Client: The target is a carboxymuconolactone decarboxylase family protein: MSTLNESEQKKIEALEANYHHVLGFVPDRIHSRITLGVQTAPEMTEGVEKLRAQLLEPAALDLKTSQLMAFGMLLMNLSQAAENHAVAALRAGASVEELQAVAGIAFVFRGIPAINLSGDAIAGALKKIG

The starting nanobody, numbered sequentially like the target, is: EVQLVESGGGLVQTGGSLRLSCTASGSITIFKLLGWYRQVPGTQYELVAGITDRGYTNYEDSVKGRFTISRDNAKNTLYLQMNSLKPEDTGMYYCAGYRLRDLSRSWGQGTQVTVSS

In silico complex, binder last:
């Protein structure tokens, strides 16, 4: 990777702002992808981040609802990203009770592995929120 | 087009305090995230502190417990209270706002903070 110039640094910060808004931090894998993308595939990277931000906060659903849905979908995939979206849901005003309800829905369709993951994800999210 | 103007920087001794202000030309409630960024000469920009439209705050680890971000929607002003300042806090501080549909951000001219040993 080339050394980042000032224009590239500002672009990275602009693209990462949504993660600061939604999560309160930028996950390491996201920072790596955006940094690589700004230098190697800038149009694709900007397009992905713009579309992602719009789809996760659409006019028809408030941020709390979309992040609770994202949390549930990531539990269905048994994804470690579920923790990040529990953080996002809490920051958007969701309660732990609402997160538990979503985990229950995921359990109905994915079984015990999803609800086990939810325990780790919610506990980790509460530590990050502080 | 909301313009942001920083003020309040200056020279301060280690252990001292400064309060930065960022005044907007219009309503700051349009921003999903308002933040203070700093650039130490020869280094990258970093988000020092941010505050969301719902009031949630984020801080870089090195400033937690020392810096406090706040906003006054009635005055269209963002603040950064900087306590227990250290020489490594020296840098140019920028105010920036994020809107959902804007992939670029406007940065003010910045305000210099210099912490002497």
């Amino acid at each position: 990777m080339s050394t980042l110039n000032e224009s590239e640094q500002k672009k990275i910060e602009a693209l990462e702002a949504n993660y600061h808004h939604v999560l309160g931090f930028v996950p390491d894998r996201i920072h790596s992808r955006i940094t690589l993308g700004v230098q190697t595939a800038p149009e694709m990277t900007e397009g992905v981040e713009k579309l992602r931000a719009q789809l996760l906060e659409p006019a028809a659903l408030d941020l709390k609802t979309s992040q609770l849905m994202a949390f549930g979908m990531l539990l269905m995939n048994l994804s470690q990203a579920a923790e990040n979206h529990a953080v996002a849901a809490l920051r958007a005003g969701a309660s732990v009770e609402e997160l538990q309800a979503v985990a229950g829905i995921a359990f109905v369709f994915r079984g015990i592995p999803a609800i086990n993951l939810s325990g780790d994800a919610i506990a980790g999210a509460l530590k990050k929120i502080g | 087009e909301v313009q942001l103007v920083e003020s309040g920087g200056g020279l301060v001794q280690t252990g001292g305090s400064l309060r930065l202000s960022c005044t907007a030309s219009g309503s700051i409630t349009i921003f999903k995230l308002l933040g203070w960024y700093r650039q130490v000469p020869g280094t990258q920009y970093e988000l020092v502190a941010g505050i969301t439209d719902r009031g949630y705050t984020n801080y870089e680890d090195s400033v937690k417990g020392r810096f406090t971000i706040s906003r006054d929607n009635a005055k269209n002003t963002l603040y950064l209270q900087m306590n227990s300042l250290k020489p490594e806090d020296t840098g140019m501080y920028y105010c920036a706002g994020y809107r959902l549909r804007d992939l670029s951000r406007s940065w003010g001219q910045g305000t210099q903070v210099t912490v002497s040993s």

Consultant: Every structure and outcome here is a computed prediction rather than a laboratory measurement.

Client: The first trial concerns CDR1's Leu33, which rests against target His20 and His21. Assume L33I is introduced. Is binding predicted to drop?

Consultant: Yes, it's predicted to drop sharply, so the starting design remains the incumbent. No reliable bound arrangement emerges, leaving no contacts to explain why. Isoleucine's branch near the backbone may fit poorly here.

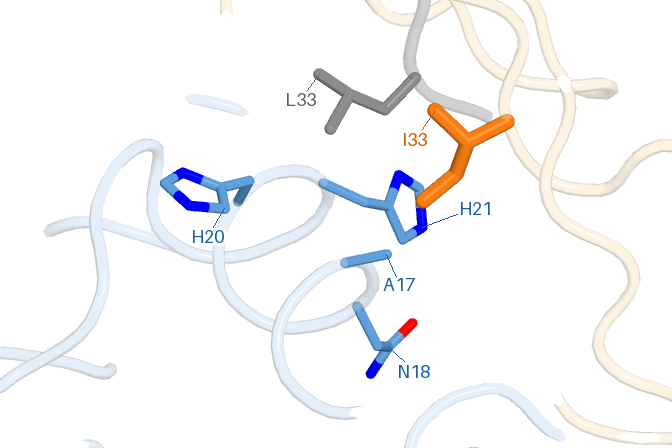
L33I beside target His20 and His21, with the old side chain gray, the new one orange and target residues blue. Throughout, dashed lines are the polar contacts of just the one model drawn; a bond that most other predictions lack is treated as absent in the text.

Client: Arg105 in CDR3 touches target Ala14. Suppose R105L is introduced. What happens to binding?

Consultant: It likely improves greatly, and this becomes the incumbent. Leu105 lies against target Glu13 and Ala14, while binder Leu103 gains target Ala53. A compact hydrophobic side chain probably suits this helical surface, covering alanine's methyl group and glutamate's carbon stem.

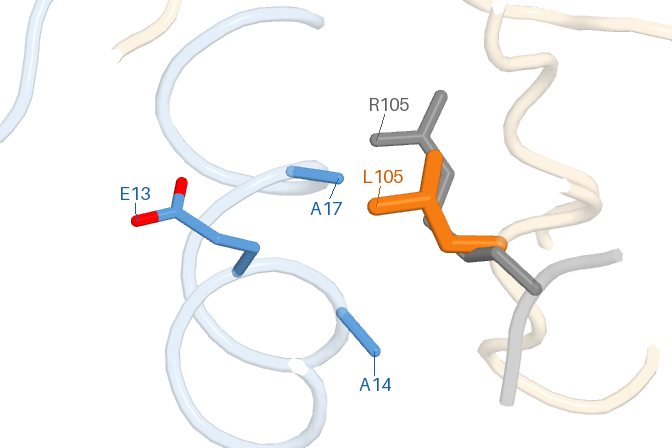
R105L with target Glu13, Ala14 and Ala17.

Client: CDR2's Thr52 meets target His21, and CDR3's Leu103 meets target Glu49, Lys50 and Ala53. Do T52S and L103M together reduce binding?

Consultant: No, predicted binding holds, and the incumbent stays. Ser52 only grazes target His21 and Arg91, while Met103 trades Glu49 for target Leu15. Both swaps may be tolerated, or their effects may cancel.

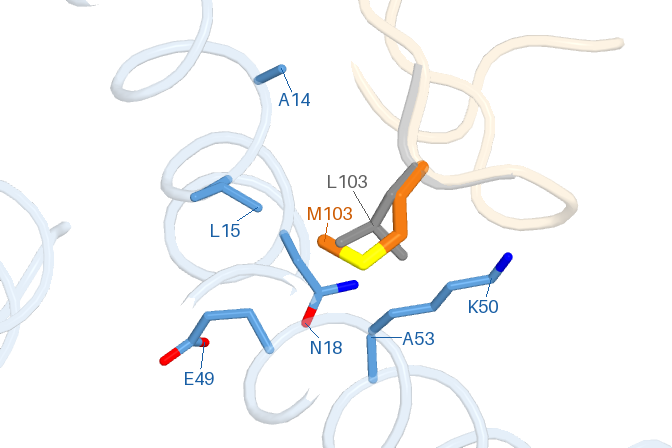
L103M with target Leu15, Glu49, Lys50 and Ala53.

Client: Binder Leu105 covers target Glu13 and Ala14. Assume L105Q is introduced. Is binding predicted to drop?

Consultant: Yes, a steep drop is predicted, so leucine stays. Gln105 touches target Lys10 and Ala14 and hydrogen-bonds to Lys10's backbone, but binder Tyr98 loses its hold on target Asn18. The new polar bond seems a poor substitute for hydrophobic packing.

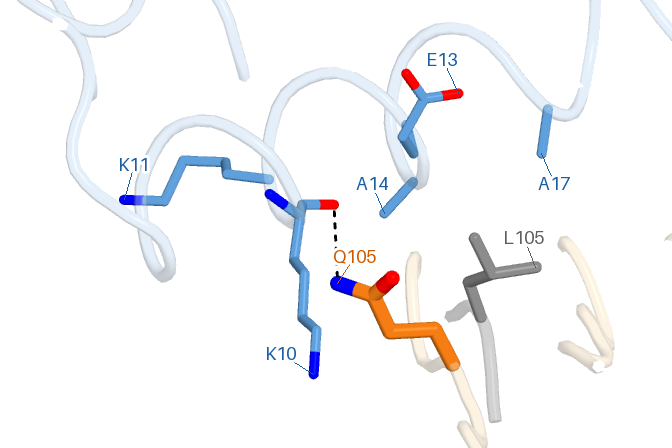
L105Q with target Lys10, Glu13 and Ala14.

Client: CDR3's Tyr98 contacts target Ala17, Asn18 and His21, hydrogen-bonding to Asn18. Binder Leu103 sits against target Glu49, Lys50 and Ala53. Suppose Y98F and L103D go in together. What happens?

Consultant: Binding probably weakens greatly, and neither is kept. Phe98 loses the hydrogen bond and His21, and Asp103 retains only Lys50. The missing hydroxyl or a negative charge near Glu49 could be responsible; this trial cannot separate them.

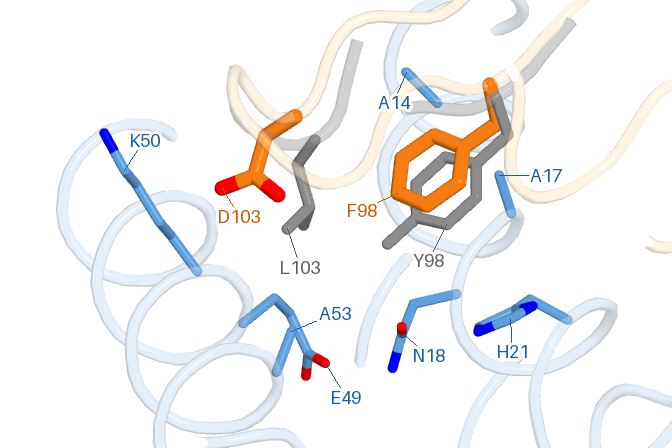
Y98F and L103D with target Asn18, His21, Glu49 and Lys50.

Client: Leu100 in CDR3 leans on target Ala53 and Glu57. Does L100Q reduce binding?

Consultant: No, modelled binding holds, though the incumbent keeps leucine. Gln100 hydrogen-bonds to target His21 and Glu57, which plausibly makes up for the lost packing.

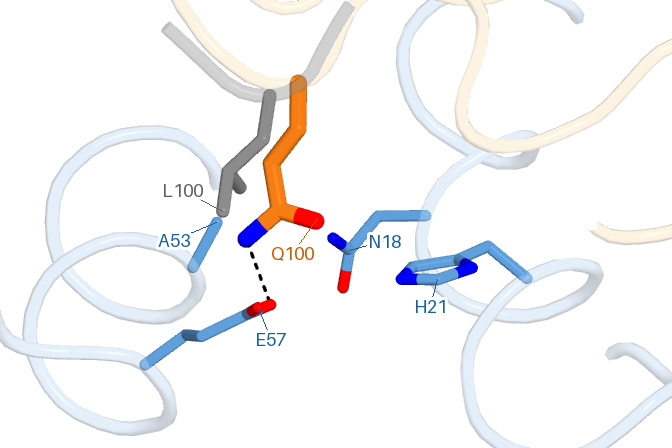
L100Q with target His21, Ala53 and Glu57.

Client: Assume Y98N replaces the binder tyrosine spanning target Ala17, Asn18 and His21. Is binding predicted to drop?

Consultant: Yes, it's predicted to fall a long way, so tyrosine stays. Asn98 reaches only Ala17, and binder Leu100 and Leu103 both lose target Ala53. Asparagine is probably too short to bridge this stretch of helix.

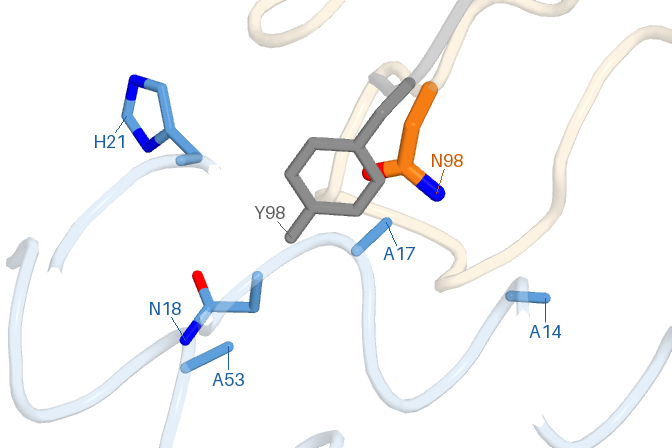
Y98N with target Ala17, Asn18, His21 and Ala53.

Client: In the incumbent, Leu33 touches target Ala17, His20 and His21. CDR2's Arg54 touches target Ala92 and hydrogen-bonds to target Arg91's backbone. Suppose L33M and R54P are introduced. What happens to binding?

Consultant: Probably little change, and neither carries forward. Met33 keeps both histidines, while Pro54 makes no lasting contact. Arg54's contacts look dispensable, unless methionine is compensating.

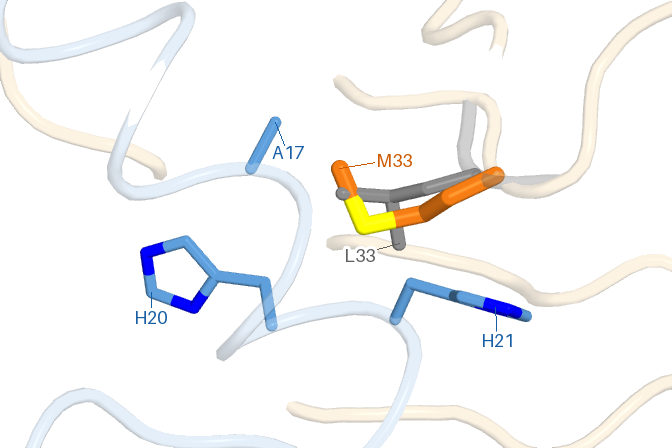
L33M with target Ala17, His20 and His21.

Client: Asn58 in CDR2 lies against Gly24 in a target loop. Does N58T reduce binding?

Consultant: No, binding is expected to hold, and the incumbent is unchanged. Thr58 hydrogen-bonds to Gly24's backbone, so either small polar side chain seems to serve.

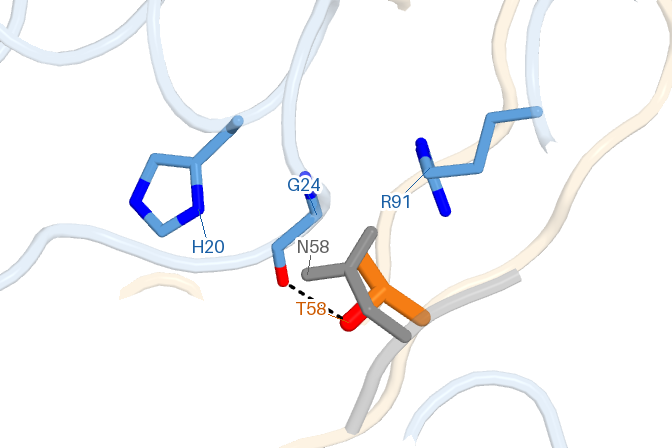
N58T with target His20, Gly24 and Arg91.

Client: Binder Leu103 contacts target Glu49, Lys50 and Ala53, and binder Leu105 contacts target Glu13 and Ala14. Assume L103I and L105K are introduced. Is binding predicted to drop?

Consultant: Yes, the predicted loss is large, and both leucines stay. The complex is too uncertain to read contacts from. Lysine's charge may be unwelcome at 105, in keeping with arginine and glutamine faring worse than leucine, but isoleucine could also contribute.

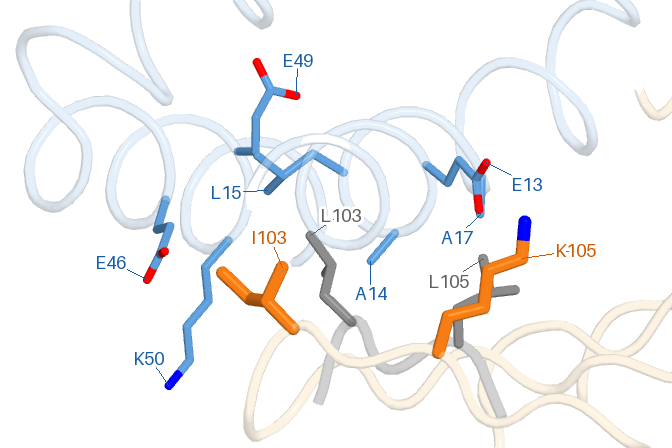
L103I and L105K with target Glu13, Ala14, Glu49 and Lys50.

Client: CDR1's Lys32 touches target His21 and forms a salt bridge with target Glu57. Suppose K32L is introduced. What happens?

Consultant: Binding probably weakens, so lysine stays. Leu32 still touches His21 and hydrogen-bonds to it through its own backbone, but cannot pair with Glu57's charge. That missing salt bridge is the likely cost.

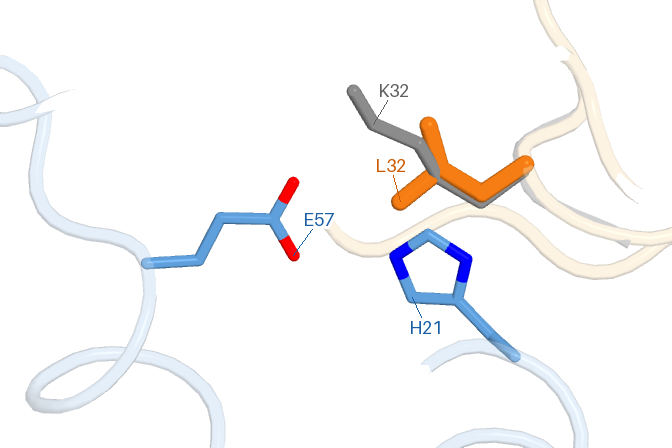
K32L with target His21 and Glu57.

Client: Binder Leu33 meets target Ala17, His20 and His21, while binder Leu103 meets target Glu49, Lys50 and Ala53. Do L33F and L103F reduce binding?

Consultant: No, they increase predicted binding, and both join the incumbent. Phe33 keeps the histidines, while Phe103 keeps leucine's partners and adds target Leu15. The larger rings may fill the space against these helices better, though neither swap can be credited alone.

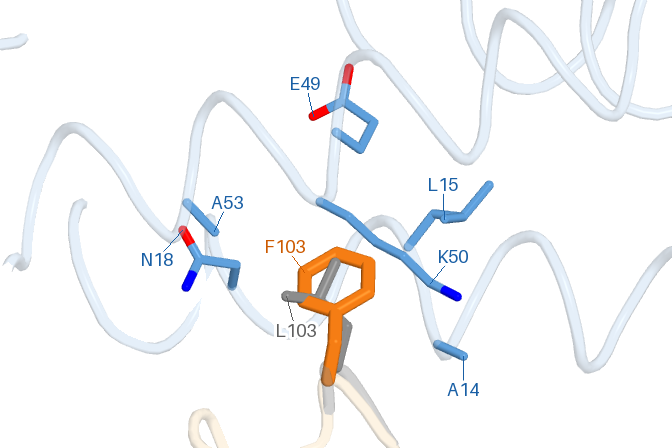
L103F with target Leu15, Glu49, Lys50 and Ala53.

Client: Binder Tyr98 still touches target Ala17 and His21 and hydrogen-bonds to Asn18 between them. Assume Y98H is introduced. Is binding predicted to drop?

Consultant: Yes, it's predicted to drop heavily, so the incumbent stands. His98 retains only Ala17, and binder Phe103 loses target Leu15 and Glu49. A smaller polar ring apparently cannot match tyrosine's reach.

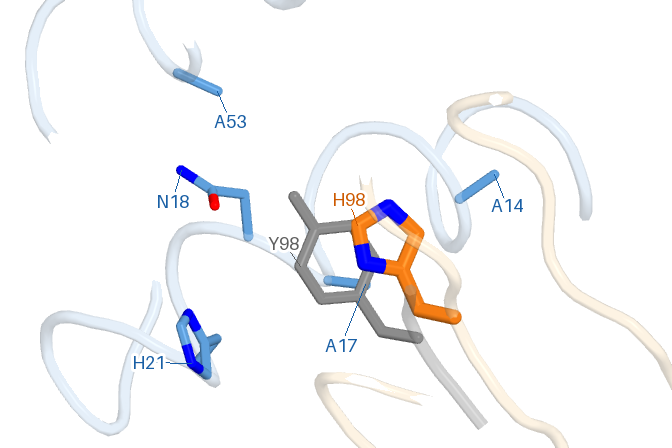
Y98H with target Ala17, Asn18 and His21.

Client: CDR2's Tyr56 rests on target Arg91 and hydrogen-bonds to target Leu90's backbone. Suppose Y56A is introduced. What happens to binding?

Consultant: It likely improves, making this the incumbent. Ala56 gives up the Leu90 bond but still touches Arg91, and binder Thr57's backbone gains a hydrogen bond to that arginine. Removing the ring may let Arg91 approach the main chain.

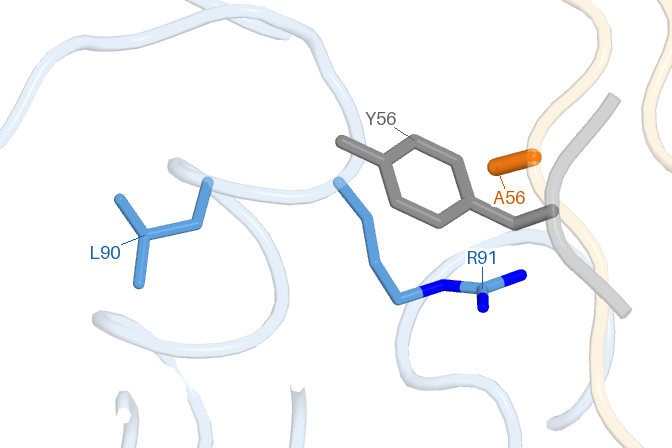
Y56A with target Leu90 and Arg91.

Client: Binder Phe33 lies against target His20 and His21. Does F33P reduce binding?

Consultant: Yes, it greatly reduces predicted binding, so phenylalanine stays. Pro33 touches only His21. Binder Lys32 loses its backbone hydrogen bond to that histidine, Thr52 loses contact with it, and Tyr98 loses its bond to target Asn18. Proline's constrained backbone may distort CDR1 and unsettle its neighbours.

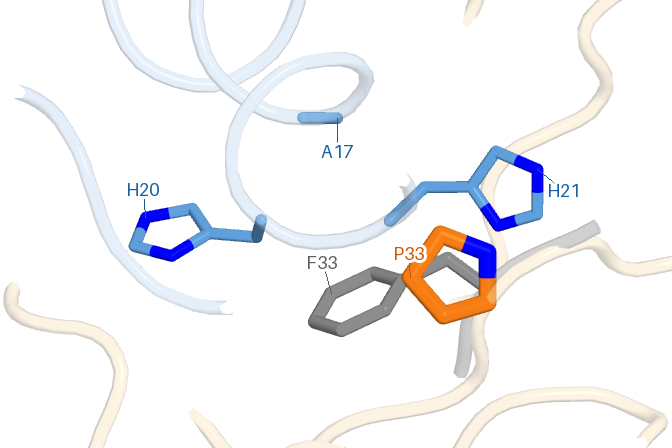
F33P with target Ala17, His20 and His21.

Client: Which design comes out best overall?

Consultant: The one carrying L33F, Y56A, L103F and R105L. It is predicted to bind far better than the start, with a confidently modelled interface. Its sequence is: EVQLVESGGGLVQTGGSLRLSCTASGSITIFKFLGWYRQVPGTQYELVAGITDRGATNYEDSVKGRFTISRDNAKNTLYLQMNSLKPEDTGMYYCAGYRLRDFSLSWGQGTQVTVSS

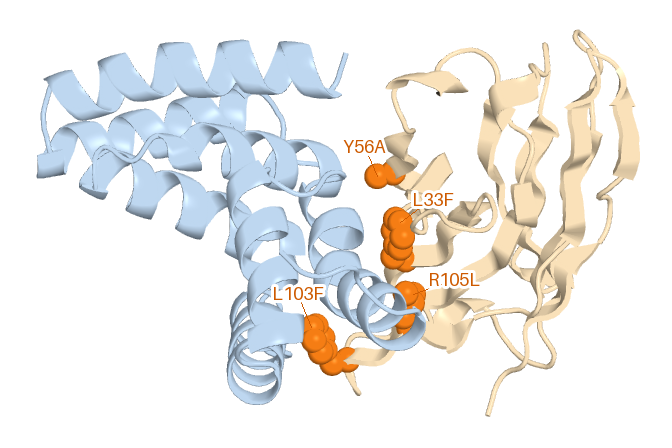
The final complex, with the target pale blue, the binder pale orange and side chains that differ from the start as orange spheres.

Client: What does this target want from a binder?

Consultant: The predictions favor hydrophobic and aromatic side chains along the target helix from Glu13 to His21, supported by well-placed polar bonds. Binder position 98 wants tyrosine, spanning target Ala17 to His21 and bonding to Asn18. Position 105 wants leucine over target Glu13 and Ala14, the largest single gain. Phenylalanines at binder 33 and 103 are favored as a pair, one on target His20 and His21, the other bridging target Leu15 and the helix bearing Glu49 to Ala53.

Around that core, the predictions prefer binder Lys32 opposite target Glu57, and alanine over tyrosine at 56, beside target Arg91. Binder positions 58 and 100 accept the polar swaps tried, and 52 and 54 look tolerant, though only in paired trials. The predictions argue against shorter side chains at 98, polar or charged ones at 105, isoleucine or proline at 33, losing the positive charge at 32 and, less certainly, aspartate at 103.